# Substitutions in a minibinder against a DUF402 protein

The target was a DUF402 domain-containing protein from Chloroflexota.

Target sequence: MNGDLPQITIHLSRLGKPERSYTEGLVDDDGIRLKTFSIVPEAVSLRMSERFQGQGRISQHHRIYSVCKYHFYGEFFSIVEYRDETNKVLGYYCDIVTPLQRNGGEYLLTDLILDLWITPDHRYLELDRDEFTSAIAEGLISAELQTQASRTMERIKSEIAKRIFPGGYLGKNTWGGGGGFFSGSDIFALRGNHTTSVK

Starting binder sequence: DERRAEIRRALFAVVRNLGDVDDYDLFVLYGIAAELVADPDSGVDPAALRRDPEKLRDFVRLVRELREEERRAR

Predicted starting complex, target first:
């Protein structure tokens, strides 16, 4: 299933750190929201799931299978939806970023550092506040972006409390892979230098 | 098939031996390793990676070196 999707590249600029490049399966781009999907290779999933379990983000027996990402042209956040092999949502990662830009056949974002882990039962954990504070002290983020990132985080927390976020931003665009949603993870689906963004 | 299964098992062994890396680097290192292990012309024997600790360590070192070369080339 993942090998049937057109592949796109997202370039993530990071403040004071090397850029990262992600290859993701294009599900839909309607000019408001870009939706992507990727299957996590089994060996990578084992380590990533163990890390999430150790952080208390998912249960001990949960195993991450797939990642669906939502990037927005008009918002200062992205949403990453993690699911297991039975298509059950395990949780969401919300990253504060600049609005999505498209440059020819490539996509660009800048990571503004603040982020959240959000459980399916509407609890959240803020992950990188200390790093954000340090970046401000080092002059790595403009006053304008600093204000926008902080304001966006406050809005997201309020919307989680009202049960609007993230669900209100995920509607309608069902991943259109066919009946089973997933093929098993397969080395050949990830051969080459393509990588999936996970956080 | 049996070749795919052997490659899969070799890649599990590789990933268990990558040490303390973040998830992004884990994905990148996995991609490098998977390309080499799957390529019959690479000279890498997937079965040997699973059975021979010295060959596994040497291969992991090669994968890490290739990652660093990619970083410098950008």
């Amino acid at each position: 299933m993942n090998g049937d999707l057109p592949q796109i590249t997202i370039h993530l600029s990071r403040l004071g750190k090397p850029e990262r490049s992600y290859t993701e399966g294009l599900v839909d781009d309607d000019g408001i929201r870009l939706k992507t999907f990727s299957i996590v290779p089994e060996a990578v999933s084992l380590r990533m799931s163990e890390r999430f379990q150790g952080q208390g983000r998912i249960s001990q027996h949960h195993r991450i299978y797939s990642v669906c990402k939502y990037h927005f042209y008009g918002e200062f956040f992205s949403i990453v939806e993690y699911r297991d092999e039975t298509n059950k949502v395990l949780g969401y990662y919300c990253d504060i970023v600049t609005p999505l830009q498209r440059n020819g056949g490539e996509y660009l974002l800048t990571d503004l550092i603040l982020d959240l882990w959000i459980t399916p039962d509407h609890r959240y954990l803020e992950l990188d506040r200390d790093e954000f504070t340090s970046a401000i002290a080092e002059g790595l983020i403009s006053a304008e972006l600093q204000t926008q990132a902080s304001r966006t985080m406050e809005r997201i927390k309020s919307e989680i409390a009202k049960r609007i976020f993230p669900g209100g931003y995920l509607g309608k665009n069902t991943w259109g892979g066919g009946g089973g949603f997933f093929s098993g993870s397969d080395i050949f689906a990830l051969r080459g230098n393509h990588t999936t963004s996970v956080k | 098939d049996e070749r795919r299964a052997e490659i899969r098992r070799a890649l599990f062994a590789v990933v268990r031996n990558l040490g303390d890396v973040d998830d992004y680097d884990l994905f990148v290192l996995y991609g490098i390793a998977a390309e080499l292990v799957a390529d019959p012309d690479s000279g890498v024997d997937p079965a040997a990676l699973r059975r021979d600790p010295e060959k596994l360590r040497d291969f992991v070192r090669l994968v890490r070196e290739l990652r660093e070369e990619e970083r410098r080339a950008r």

All structures and binding outcomes here were computed, not measured.

1. We begin with V15E/V28Q. Binder V15, in helix 1, lay against target A43 and R47, with a backbone hydrogen bond to R47; V28, in helix 2, had no regular partner. The predicted effect on binding was a large impairment. The mutant could not be placed reliably on the target. A carboxylate may have been a poor replacement for a small nonpolar side chain, although V28Q could also have contributed.

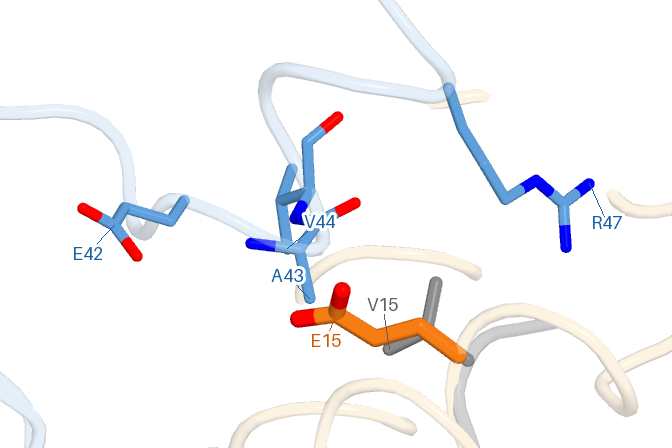
V15E laid onto the earlier pose, with the old side chain gray, the new one orange, and target E42, A43, V44 and R47 blue. Dashes in these pictures mark polar contacts in a single prediction; the description keeps to bonds found in a majority of the models.

2. I7V/F12Y changed two residues in helix 1. I7 made no lasting contact, while F12 rested against target E42, A43 and L46. Incorporating the pair was predicted to reduce affinity sharply. Y12 kept those neighbours and added a hydrogen bond to target E42, but the binder moved. Either the added hydroxyl or the smaller residue at position 7 may have disturbed the seating of the helix.

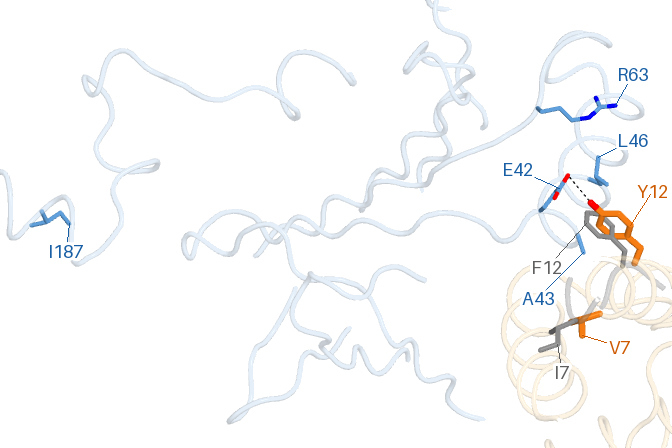
I7V/F12Y with target E42, A43, L46, R63 and I187.

3. L26G removed a helix 2 side chain that touched target V44 and R47. The prediction flagged a large affinity loss. G26 had no stable contact, and binder F27 lost target V40, although binder V21 gained a backbone hydrogen bond to target R47 and binder Y30 reached target A43. Glycine probably left a hydrophobic gap and may also have loosened the helix.

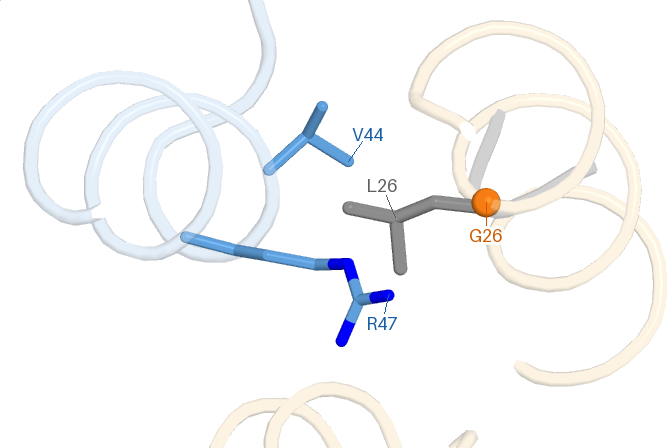
L26G with target V44 and R47.

4. V15I/Y24R altered the valine beside target A43 and R47, and a helix 2 tyrosine that lay against target R20 and Y22 and hydrogen-bonded to the S21 backbone. Versus the current lead, this mutant was predicted to be much the weaker binder. No dependable complex emerged. Arginine might have been repelled by target R20, or isoleucine might have crowded the valine's site.

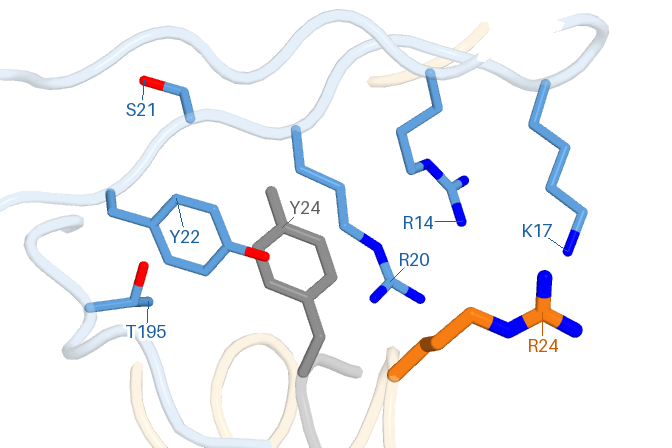
Y24R laid onto the earlier pose, with target residues including R20, S21 and Y22.

5. R8A/D23N involved two salt bridges, from binder R8 to target E42 and from binder D23 to target R51; D23 also touched target M48. For binding, the pair was computed to be strongly detrimental. The binder's position became uncertain. Neutralizing both charges was a plausible cause, though their separate costs were unknown.

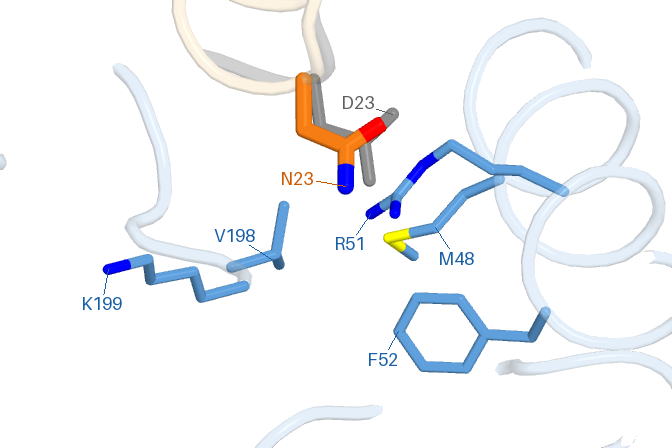
D23N laid onto the earlier pose, with target residues including M48, R51 and F52.

6. Next came F27I/R74Q. F27, in helix 2, contacted target V40, V44, M48 and T196, while the terminal R74 had no steady partner. This mutant was predicted to bind more tightly and became the current lead. The binder settled differently, with I27 against target L190 and R191 and Q74 still unengaged. The smaller, branched side chain may have allowed a better seating, but neither substitution was tested alone.

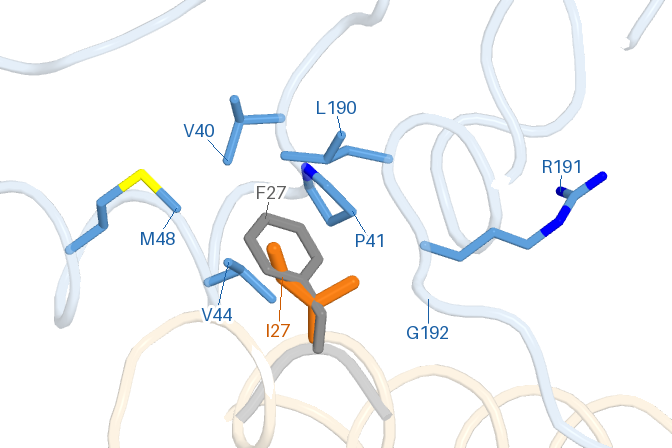
F27I with target residues including V40, V44, M48, L190 and R191.

7. D20L/I27A replaced a loop aspartate that grazed target R47 and the isoleucine beside target L190 and R191. The expected result was a severe impairment of binding. There was no trustworthy placement. Alanine may have been too small to preserve the packing, and leucine may have suited the loop poorly.

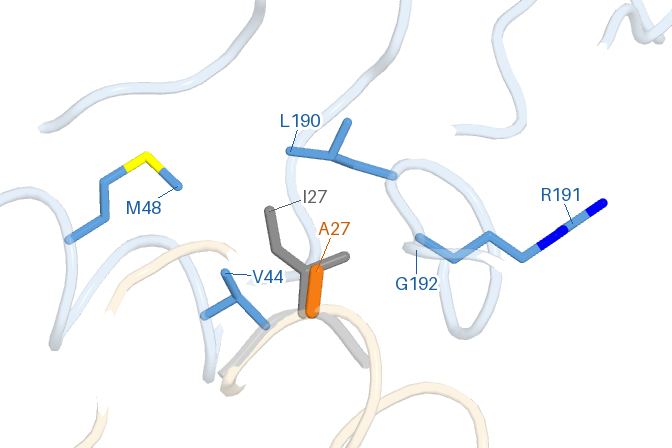
I27A laid onto the earlier pose, with target V44, M48, L190, R191 and G192.

8. D25E lengthened a helix 2 side chain that had no persistent target contact. Incorporating it was predicted to reduce affinity greatly. The complex became poorly defined even though the charge was preserved. The contacts did not explain this result.

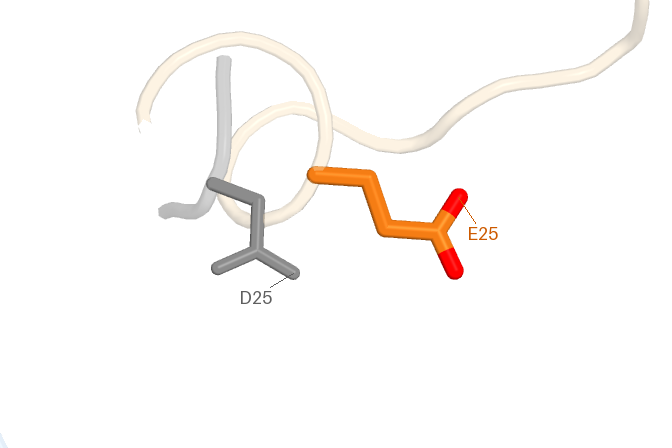
D25E laid onto the earlier pose, with no target residue near enough to draw.

9. L11Y/R16L changed two helix 1 residues that only brushed the target, at A43 and L46 respectively. The prediction pointed to a large affinity loss. The binder shifted, Y11 still only skimmed target A43, and L16 had no regular contact. The tyrosine's bulk or the lost charge could have mattered, but such light contacts offered little explanation.

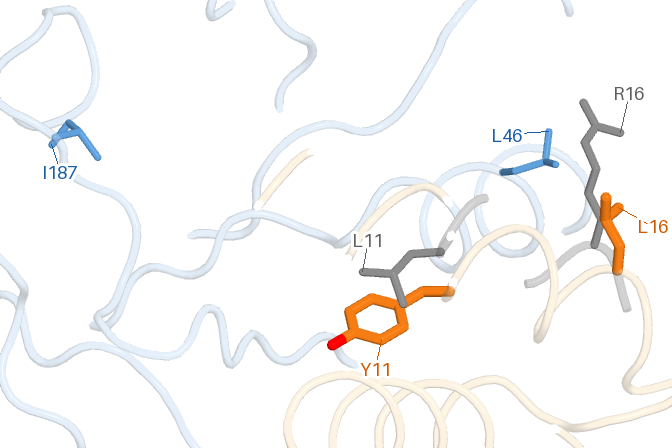
L11Y/R16L with target L46 and I187.

10. V15E/D22Y replaced the valine against target A43 and R47 and a loop aspartate salt-bridged to target R20. Against the current lead, the mutant was modelled as a far weaker binder. Its placement was unreliable. Both mutants containing V15E had now fared badly, suggesting that charge was unwelcome there, though here the removed salt bridge was another candidate.

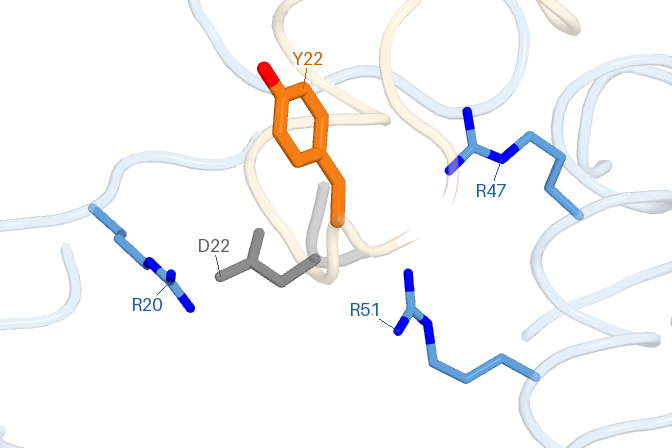
D22Y laid onto the earlier pose, with target R20, R47 and R51.

11. In Y24N/R71Q, the outgoing tyrosine touched target R20 and Y22 and bonded to the S21 backbone, while the helix 4 arginine just reached target P18. For binding, the pair was predicted to be beneficial, and both substitutions joined the current lead. The binder repositioned: N24 kept target Y22 and hydrogen-bonded to target K69, while Q71 took over the contacts with target R20 and the S21 backbone. The salt bridge to target R20 passed from binder D22 to D25, although binder R67 brought a like charge nearby. Binder V15 gained target V44, and binder V21 lost a backbone hydrogen bond to target R51. The two neutral amides seemed to share the tyrosine's former job along this strand, so neither could take sole credit.

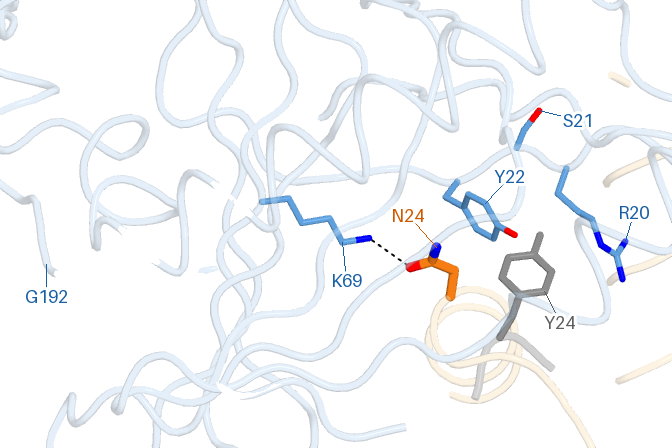
Y24N with target R20, S21, Y22, K69 and G192.

12. D25R reversed the charge of the aspartate now paired with target R20. This mutant was predicted to bind much less tightly than the current lead. No convincing arrangement was found. Repulsion between arginines was a likely factor, but the earlier D25E result suggested that side-chain length or shape mattered too.

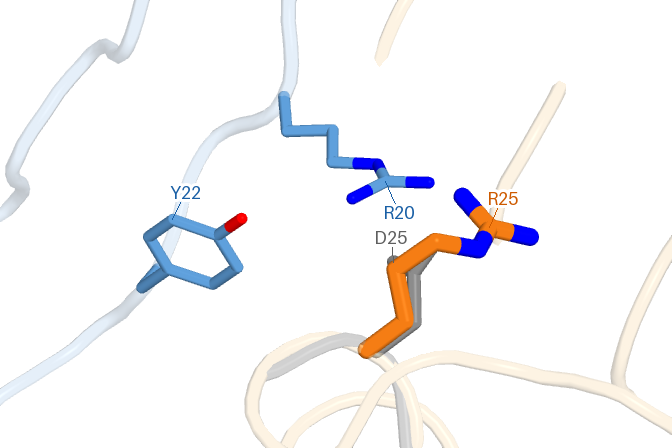
D25R with target R20 and Y22.

13. F12I exchanged the ring lying against target E42, A43 and L46 for a branched aliphatic group. The predicted effect was an improvement in binding, and the substitution was carried forward. I12 kept target A43 and L46, while binder R8 now nestled against target E42. Binder R16 gained a salt bridge to target E50 and binder Y30 reached target A43, although binder V15 lost target V44. A compact side chain probably let neighbouring residues approach the target helix more closely than a ring did.

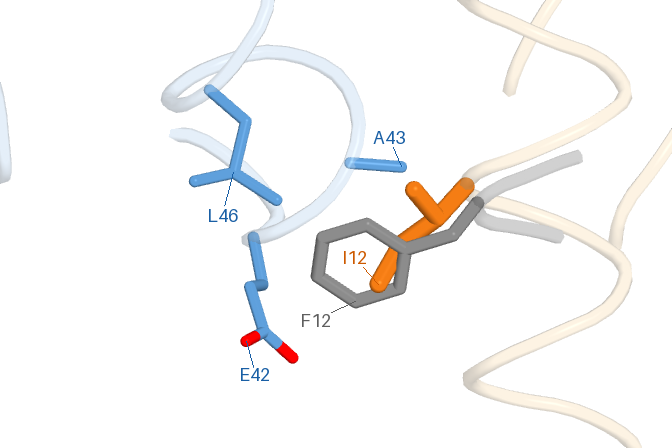
F12I with target E42, A43 and L46.

14. Y30H changed a helix 2 ring that covered target P41, A43 and V44. Incorporating it was predicted to leave affinity about the same, so the current lead kept tyrosine. H30 retained target P41 and V44 but not A43. A smaller, more polar ring apparently supplied the packing that mattered.

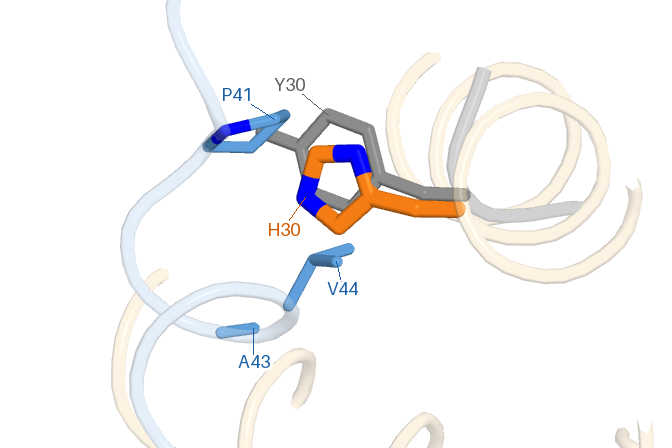
Y30H with target P41, A43 and V44.

15. R8T/Q71E replaced the arginine salt-bridged to target E42 and the glutamine that touched target R20 and bonded to the S21 backbone. The computation flagged a large drop in affinity. T8 hardly reached target E42, and E71 stayed against target R20 without the hydrogen bond. Threonine was short and uncharged, and glutamate lacked the amide's hydrogen-bond donor; either change could have been costly.

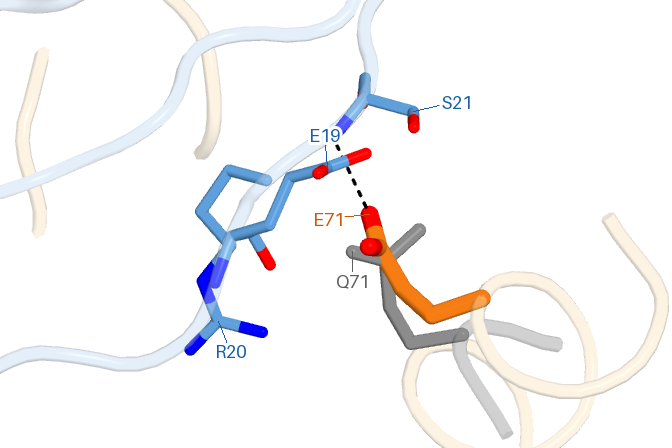
Q71E with target E19, R20 and S21.

16. D25R/L26F altered the aspartate paired with target R20 and the leucine against target V44 and R47. Versus the current lead, this was expected to be a much weaker binder. Its orientation was unresolved. D25R had been very damaging alone, so little could be learned about phenylalanine at position 26.

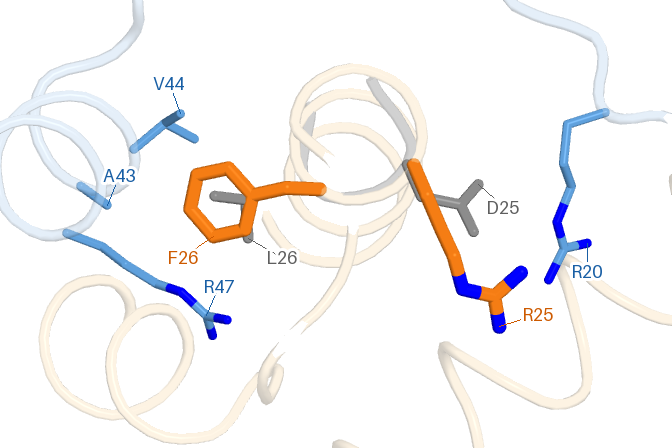
D25R/L26F laid onto the earlier pose, with target R20, A43, V44 and R47.

17. I12L/D25G changed the isoleucine beside target A43 and L46 and the aspartate bridging to target R20. For binding, the pair was predicted to be highly detrimental. The binder had no well-defined position. Given the other results at position 25, glycine was the likelier cause, removing the carboxylate and perhaps destabilizing helix 2, though leucine's different branching could have contributed.

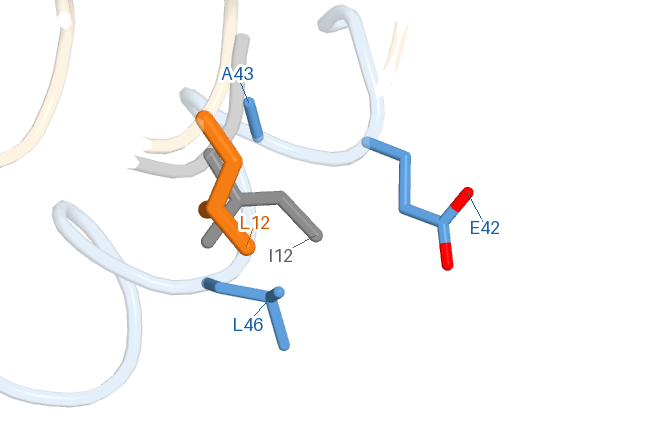
I12L with target E42, A43 and L46.

The best design was mutant 13, carrying F12I/Y24N/F27I/R71Q/R74Q. It was predicted to bind far better than the starting design, with a confidently modelled interface.

Final binder sequence: DERRAEIRRALIAVVRNLGDVDDNDLIVLYGIAAELVADPDSGVDPAALRRDPEKLRDFVRLVRELREEEQRAQ

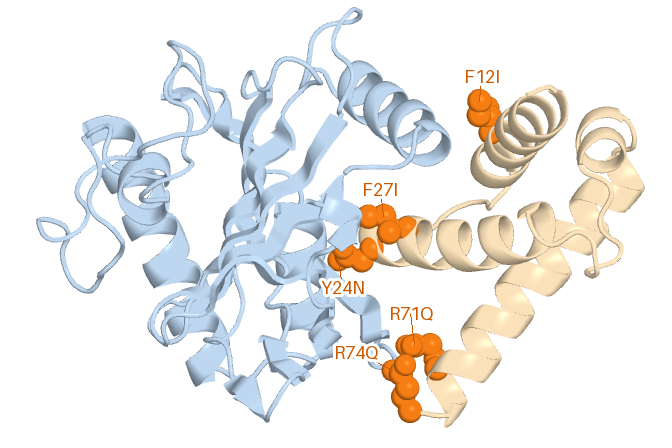
The final complex, with the target pale blue, the binder pale orange, and side chains that differ from the start as orange spheres.

What, then, did this target want? Along its surface from P41 to R47, the predictions favored aliphatic side chains at binder I12, V15 and L26, and a ring at position 30, either tyrosine or histidine. Isoleucine at 27 was favored in combination with Q74. Binder V15 and G19 made backbone hydrogen bonds to target R47, and complementary charges surrounded this patch: binder R8, R16 and D23 met target E42, E50 and R51, respectively.

At the target's strands, the predictions favored acids and neutral amides. Binder D25 and E68 paired with target R20, binder N24 bonded to target K69, and binder R67, Q71 and Q74 bonded to target S21. The clearest things to avoid were replacing binder D25, even with glutamate, and cutting L26 down to glycine. With less certainty, because the substitutions came in pairs, the predictions also disfavored a charge at binder position 15, tyrosine at 12, alanine at 27, glutamate at 71, and loss of the R8 or D23 salt bridges.